The target is an acyl carrier protein from Chloroflexota, one of a family of small proteins that ferry growing acyl chains between enzymes. The site is mostly helical and rich in acidic residues, with arginines and hydrophobic side chains among them.

Target sequence: MSTLDELKKILARVSRHSEQDIAPETALKDLKIDSLHWVQIIVAVESTFDIEIDIDRMREFVTVGDFLNHIDELVGALDDT

The starting binder is an antibody Fv: VH: EVQLVQSGAEVKKPGESLKISCKGSGYNFYVYSIGWVRQMPGKGLEWMGIIYPVDSVIRYSPSFQGQVTISADKSITTAYLQWSSLKASDTAMYYCARLLLSKGRMYWGQGTLVTVSS VL: DIVMTQTPLSSPVTLGQPASISCRSSQSLLELVGKYYLSWLQQRPGQPPRLLIYDASNRASGVPDRFSGSGAGTDFTLKISRVEAEDVGVYYCMQHVQEPYTFGGGTKVEIK

Backbone model:
């Protein structure tokens, strides 16, 4: 299962969108996620991908693709080591 | 265990260049940031800037932008802080730190004392 | 820049007595995930800083329970319930809600 597929499942569960409606170009703010649900998303992402997210980087993400790219970079960096 | 080991103390004259290092070990250097903090003699802590090795993003505090260069070499798990022309006012202790405060983790180097005097 | 104002500048304390340190920020430290990005650091003489409290009220690993943090919004407090000789040093609050990260001016705790 791809990184994108897993991320879409996590985001869909919280945002009331179907997975089919979430794409890399989707703006994160358009998913209408409040601060409590952001905690849930971060915990789910960290658990699913076995990574640690620096919350300070999160404020830079505009699209789902930005979030996806960051997850891919962290997962790829773990594989290289 | 996570360790940050900094290069040794430096005594320099105004106008000289300097590059100090911070070598990380015991963790995946690529995935965590390294920040730099200055402490002038008898003074408090000042945030200088940060590097994210995974994508080479570098951010400076405004008062340090253009005054220093932050860099990293991922192949030897080392971050650097560099001056092209030192001033007497650069005399300070310099710390590198790996901060993951949302998880209650903070790791500091031992510090590098830089003394700039004529 | 977020200005962090610490009081007092110096806190001479009799061994076994409490100490209280205040930190006020120029704007709210609440961030995206509903947490206050306020930390308390301890710097013992001749040592690098170390983390005592994160997210305003959580003790870092290995920090004795005589240290406690509280506060919300722009007003935060670090308390030491019974000061011990090993608690001598300078204490800083730090925000990481926005860059540049900023520190309070520090509070020197010393035994009188």
């Amino acid at each position: 299962m791809s990184t994108l597929d897993e991320l879409k499942k996590i985001l869909a569960r919280v945002s009331r969108h179907s997975e089919q409606d979430i794409a890399p170009e989707t703006a994160l703010k358009d998913l209408k996620i409040d601060s409590l649900h952001w905690v849930q998303i971060i915990v789910a992402v960290e658990s699913t991908f076995d990574i640690e997210i620096d919350i300070d980087r999160m404020r830079e993400f505009v699209t789902v693709g930005d979030f996806l790219n960051h997850i891919d970079e962290l997962v790829g960096a773990l594989d290289d080591t | 265990e996570v360790q940050l080991v900094q290069s040794g103390a430096e005594v320099k004259k105004p106008g000289e260049s300097l590059k100090i290092s911070c070598k990380g070990s015991g963790y995946n250097f690529y995935v965590y940031s390294i920040g730099w903090v200055r402490q002038m003699p008898g003074k408090g802590l000042e945030w200088m800037g940060i590097i994210y090795p995974v994508d080479s993003v570098i951010r400076y505090s405004p008062s340090f932008q253009g005054q220093v260069t932050i860099s990293a070499d991922k192949s030897i798990t080392t971050a650097y802080l560099q001056w092209s022309s030192l001033k007497a006012s650069d005399t300070a202790m310099y710390y590198c730190a790996r901060l993951l405060l949302s998880k209650g983790r903070m790791y500091w180097g031992q510090g590098t004392l830089v003394t700039v005097s004529s | 820049d977020i200005v962090m104002t610490q009081t007092p500048l110096s806190s001479p304390v009799t061994l076994g007595q409490p100490a209280s340190i205040s930190c006020r920020s120029s704007q709210s430290l609440l961030e995206l995930v509903g947490k206050y990005y306020l930390s308390w650091l301890q710097q013992r003489p001749g040592q690098p800083p170390r983390l005592l409290i994160y997210d305003a009220s959580n003790r870092a690993s290995g920090v004795p329970d005589r240290f406690s943090g509280s506060g919300a919004g722009t007003d935060f407090t670090l308390k030491i319930s019974r000061v011990e000789a090993e608690d001598v040093g300078v204490y800083y609050c730090m925000q990481h809600v926005q860059e540049p990260y900023t520190f309070g001016g520090g509070t020197k705790v010393e035994i009188k």

All structures and effects on binding here are computed, not measured, and reflect how a structure prediction model judges the interface. Numbering is sequential along each chain. Binder residues carry VH or VL, and unprefixed residues are the target's. Each variant is built on and compared with the best so far, the working design.

## Variant 1: VH N28->R

VH N28, in CDR-H1, hydrogen-bonds to T81 and the backbone of A77. With arginine here, the binder is predicted to bind less avidly. No reliable pose emerges, but the longer side chain probably cannot reproduce those short-range bonds.

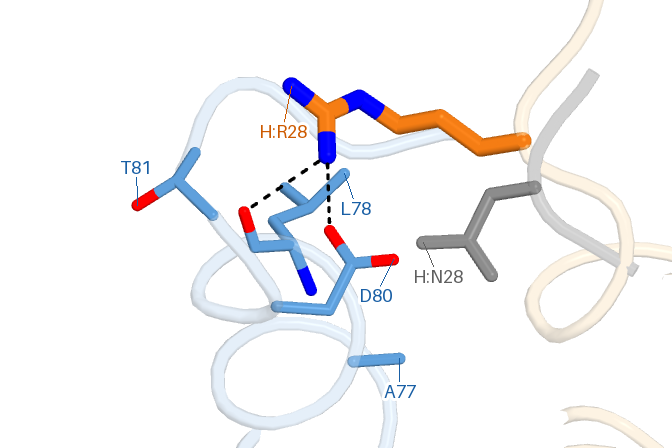
VH N28->R near A77, D80 and T81, with the old side chain gray, the new one orange and target residues blue. The close-ups each come from a single predicted structure, whose polar contacts are dashed; the text counts only contacts that most of the models share.

## Variant 2: VH L100->N

VH L100, in CDR-H3, rests against E52 and D54. The swap weakens predicted affinity. The new contacts are uncertain, though asparagine may be a poor substitute for leucine's nonpolar bulk, even beside acidic residues.

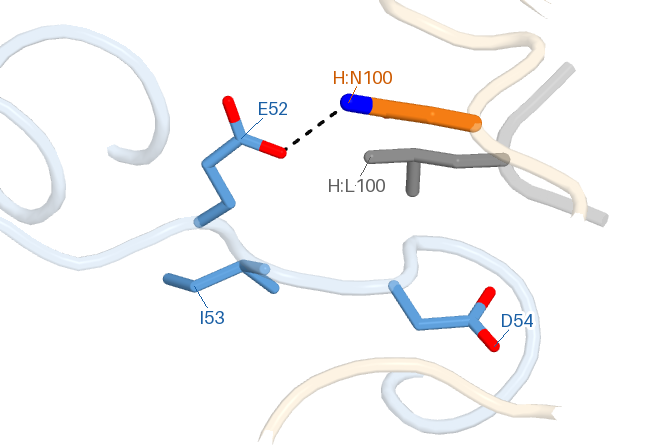
VH L100->N beside E52, I53 and D54.

## Variant 3: VL L32->F

VL L32, in CDR-L1, lies against W38 and M58. This variant's predicted affinity increases greatly, and it becomes the working design. Phenylalanine keeps both partners and adds I55, although VL V33 loses W38 and V39. The broad ring likely covers this hydrophobic patch better than leucine does.

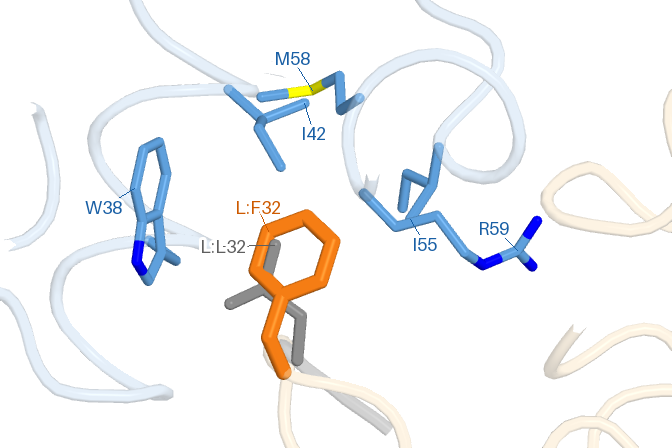
VL L32->F with W38, I55 and M58.

## Variant 4: VL Y37->E

VL Y37, also in CDR-L1, touches I55. Once the swap is made, the modelled interaction is about as strong as before, so the working design keeps tyrosine. Glutamate gives up I55 and forms a salt bridge with R59, while VL E31 loses its own. It also sits near the like-charged D56, so gains and costs plausibly cancel.

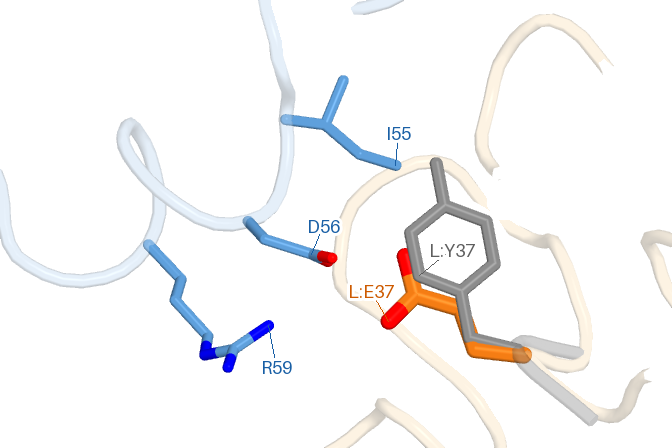
VL Y37->E near I55, D56 and R59.

## Variant 5: VH Y30->R

VH Y30, in CDR-H1, leans on A77. Owing to this swap, the complex is predicted to strengthen, and arginine is carried forward. It still touches A77 and adds a salt bridge to D80, a charge pairing that tyrosine cannot offer and the likely source of the gain.

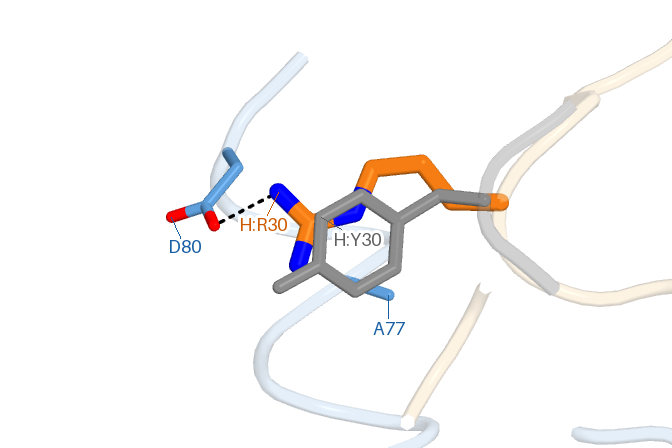
VH Y30->R beside A77 and D80.

## Variant 6: VH Y32->T

VH Y32, in CDR-H1, hydrogen-bonds to E52. With threonine, the binder is expected to bind far less avidly. The new residue makes no lasting target contact, and VH L100 loses D54. Threonine has a hydroxyl too, but presumably holds it too close to the backbone to reach E52.

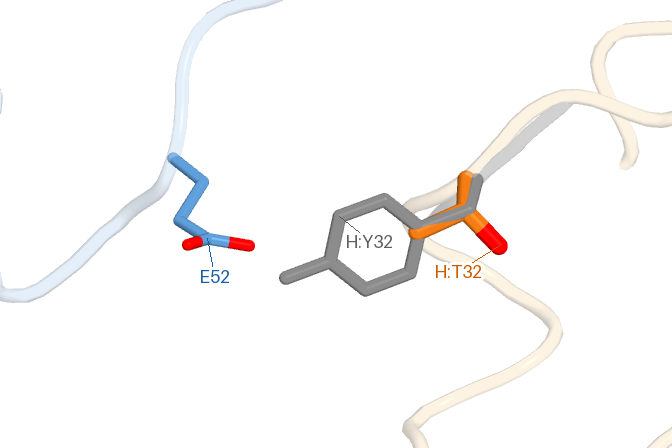
VH Y32->T with E52.

## Variant 7: VH S33->G + VL E31->S

VH S33, in CDR-H1, only grazes D54, while VL E31, in CDR-L1, forms a salt bridge with R59. Together the swaps improve predicted affinity, and both join the working design.

Neither new residue holds a target contact. VL Y101 gains a hydrogen bond to R59 and VH K103 meets E52, while VH V31 loses L74 and VL V97 loses its backbone bond to R59. Smaller residues may let their neighbours settle better, but neither swap can be credited alone.

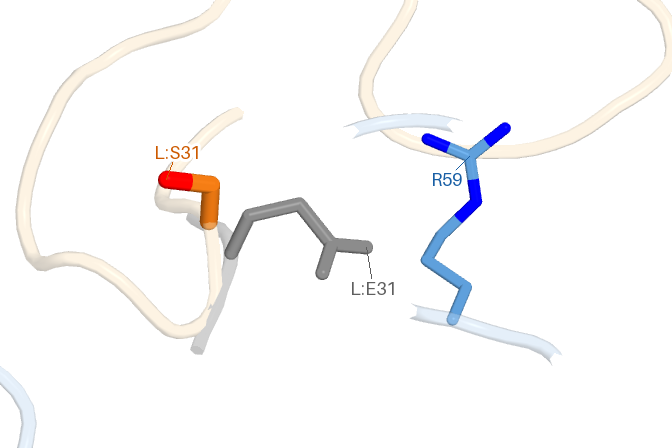
VL E31->S near R59.

## Variant 8: VH R105->Y + VL Y101->L

VH R105, in CDR-H3, forms a salt bridge with E52, and VL Y101, in CDR-L3, hydrogen-bonds to D56 and R59. This variant's computed affinity decreases sharply, and its placement is uncertain. Tyrosine lacks arginine's charge and leucine lacks a hydroxyl, so either loss, or both, could be responsible.

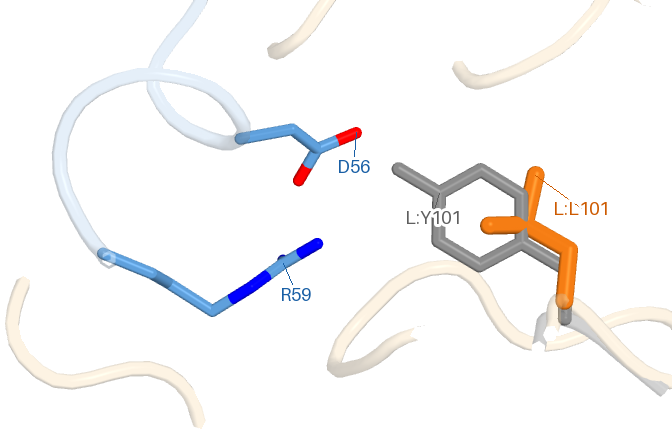
VL Y101->L near D56 and R59, with the variant laid onto the earlier design's pose.

## Variant 9: VL Y37->E

VL Y37 still touches I55, but this time its loop no longer carries VL E31. Once the swap is made, predicted binding is again roughly preserved, and tyrosine stays. Glutamate pairs with R59 close to D56, and VL Y101 loses its bond to D56. Attraction and repulsion seem to balance even without a competing glutamate.

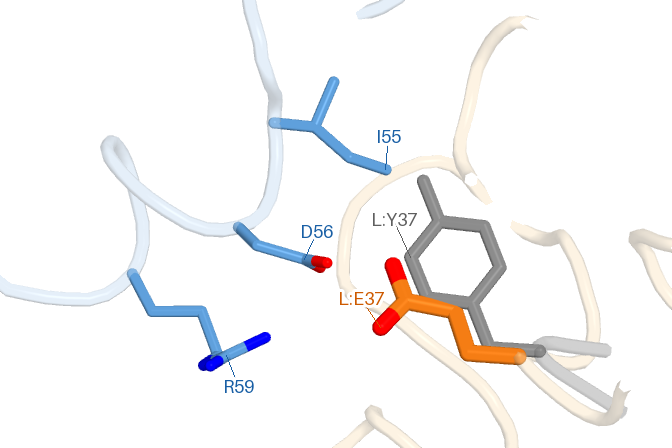
VL Y37->E with I55, D56 and R59.

## Variant 10: VH R59->K + VH K103->Y

VH R59, in CDR-H2, lies along E60 and forms a salt bridge with it. VH K103, in CDR-H3, pairs with E46 and touches E52. Owing to these swaps, the modelled complex weakens. VH K59 keeps the bridge but not the packing, and VH Y103 hydrogen-bonds to E46 and the I53 backbone. Neutral bonds may not repay a lost charge pair, though the two swaps' effects cannot be separated.

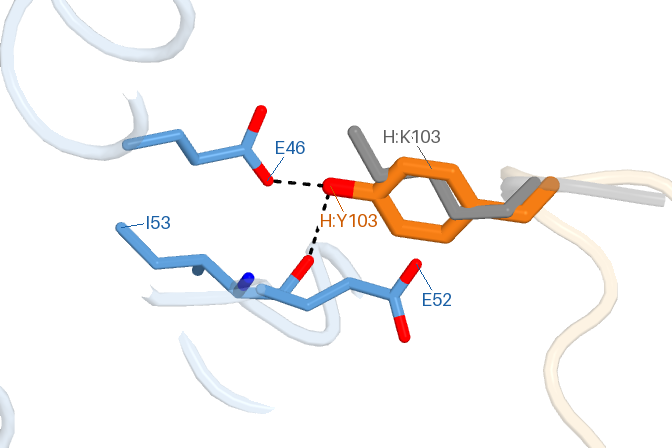
VH K103->Y with E46, E52 and I53.

## Variant 11: VH D55->W + VH L100->H

VH D55, in CDR-H2, forms a salt bridge with R57 and touches the like-charged E73, while VH L100 rests on E52 and D54. With both swaps, the binder is predicted to bind far less avidly. Without a dependable pose the cause is unclear, but the lost bridge and another polar replacement for leucine are both candidates.

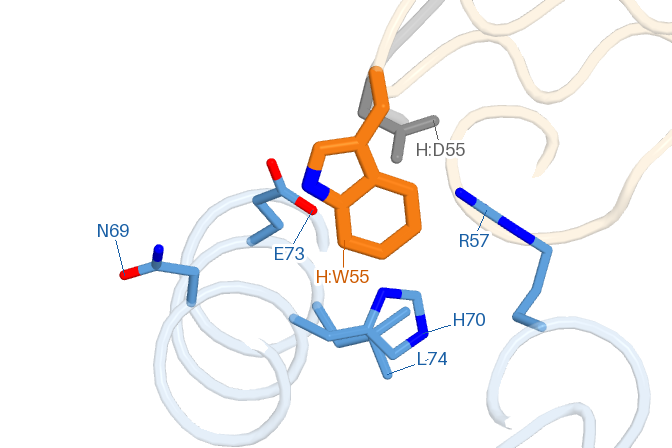
VH D55->W near R57, H70 and E73, with the variant laid onto the earlier design's pose.

## Variant 12: VL F32->W

VL F32 covers W38, I55 and M58. Enlarging the ring weakens predicted affinity. Tryptophan touches the same residues, but VL Y37 loses its packing against I55, as does VL H96 against D56. This suggests a size optimum, with leucine underfilling the patch and tryptophan displacing its neighbours.

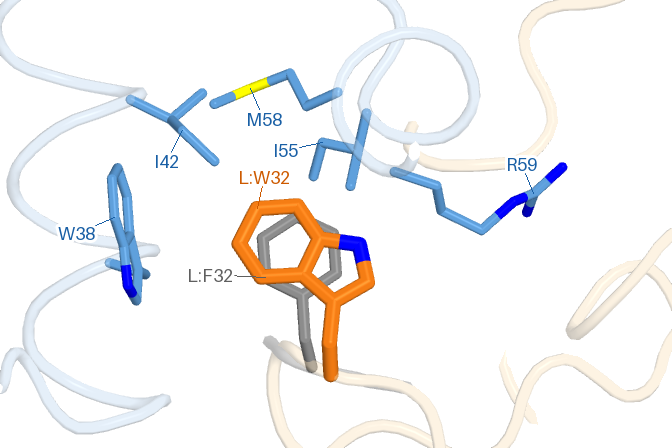
VL F32->W with W38, I55 and M58.

## Variant 13: VH N28->W + VH V54->F

VH N28 bonds to the A77 backbone, and VH V54, in CDR-H2, sits against E73 and L74. This variant's predicted affinity decreases steeply, and no trustworthy pose is found. The large rings may crowd this helix, and the asparagine's bond is presumably lost, but each swap's share is unknown.

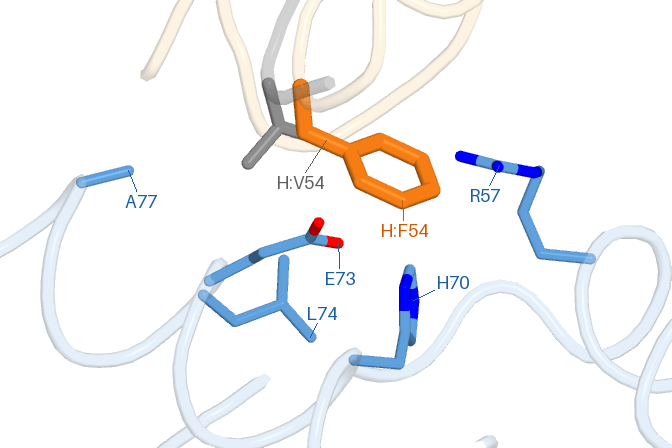
VH V54->F near E73, L74 and A77, with the variant laid onto the earlier design's pose.

## Variant 14: VL G34->T

VL G34, in CDR-L1, just brushes S35. Once the swap is made, the modelled interaction is undermined. Threonine settles against S35 and VL V33 regains V39, but the contacts of VH K103 with E52 and VL Y101 with R59 disappear. A branched residue may restrict a loop shape that glycine allows.

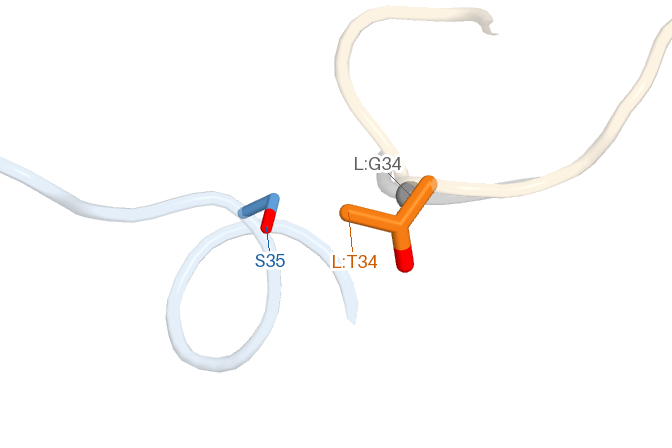
VL G34->T beside S35.

## Variant 15: VH Y32->N

VH Y32 still hydrogen-bonds to E52. Owing to this swap, the complex is expected to weaken greatly. Asparagine, like threonine, finds no stable partner, and VH R59 no longer lies along E60. Polarity alone seems insufficient without tyrosine's reach.

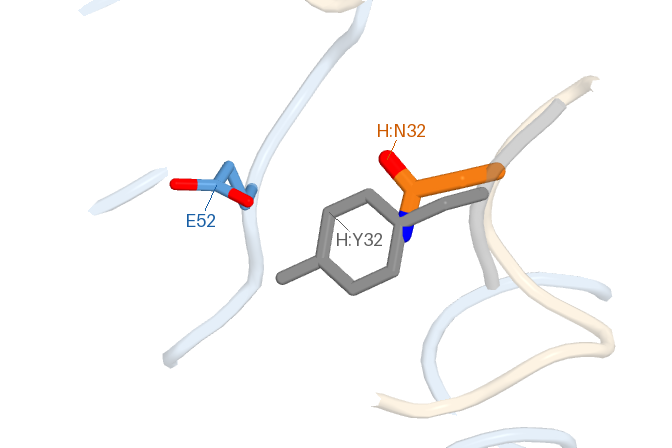
VH Y32->N with E52.

## Variant 16: VH D55->W

VH D55, which pairs with R57 beside E73, is now swapped alone. With tryptophan, the binder is predicted to bind far less avidly, so this swap needs no help from VH L100->H to do harm. The pose is unresolved, but the lost bridge or added bulk probably outweighs any relief from repulsion by E73.

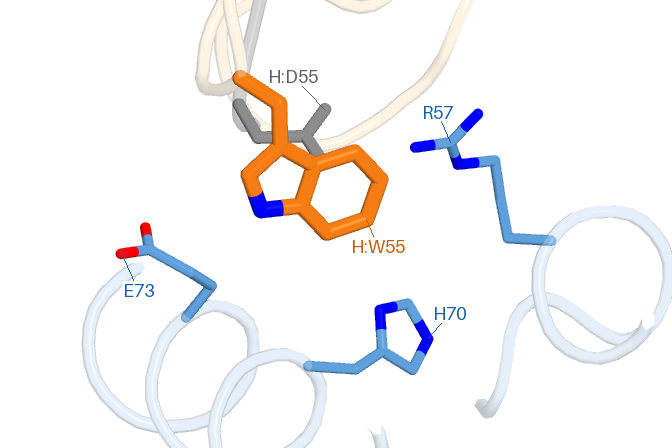
VH D55->W near R57, H70 and E73.

## Variant 17: VH K103->I

VH K103 forms a salt bridge with E46 and touches E52. The swap greatly weakens computed affinity. Isoleucine makes no persistent contact, the pose shifts, VH L100 leaves E52 and D54, and VH R105 loses its bridge to E52. Consistent with the variant carrying tyrosine here, lysine's charge appears to anchor CDR-H3.

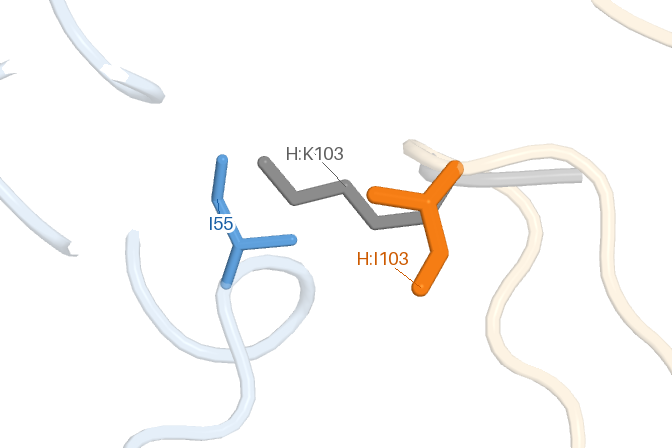
VH K103->I near I55, with the old binder laid onto the new pose.

## The best design and what the target wants

The best design is variant 7, which carries VH Y30->R + VH S33->G + VL E31->S + VL L32->F. It is predicted to bind far better than the start, with a confidently modelled interface.

Its sequence: VH: EVQLVQSGAEVKKPGESLKISCKGSGYNFRVYGIGWVRQMPGKGLEWMGIIYPVDSVIRYSPSFQGQVTISADKSITTAYLQWSSLKASDTAMYYCARLLLSKGRMYWGQGTLVTVSS VL: DIVMTQTPLSSPVTLGQPASISCRSSQSLLSFVGKYYLSWLQQRPGQPPRLLIYDASNRASGVPDRFSGSGAGTDFTLKISRVEAEDVGVYYCMQHVQEPYTFGGGTKVEIK

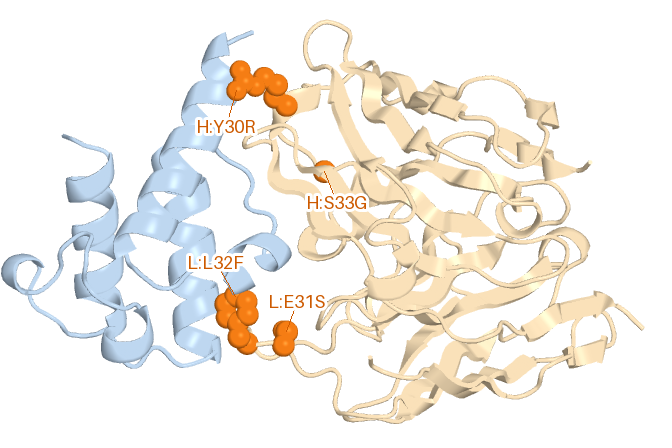
The whole final complex, with the target pale blue, the binder pale orange and side chains that differ from the start as orange spheres.

The predictions favor a medium-sized aromatic on the hydrophobic patch of W38, I55 and M58, where phenylalanine at VL 32 outperforms both leucine and tryptophan. For the acidic surface they favor long, positive side chains: VH K103 for E46, VH R105 for E52, VH R59 for E60 and VH R30 for D80. The evidence is clearest for VH 30 and VH 103, which are each changed alone.

They also favor keeping VH Y32 to reach E52, VH L100 against E52 and D54, VH D55 opposite R57, and VH N28 at the A77 backbone. VL H96 and VL Y101 supply hydrogen bonds to D56 and R59. Small residues suit VL 34 and, as a pair, VH 33 and VL 31.

The changes to avoid, by these predictions, are shortening VH Y32, making VH L100 polar, removing the charge of VH K103, and putting large side chains at VH 28, VH 55 or possibly VH 54. An extra salt bridge need not help when it sits beside a like charge and displaces other contacts, as glutamate at VL 37 suggests.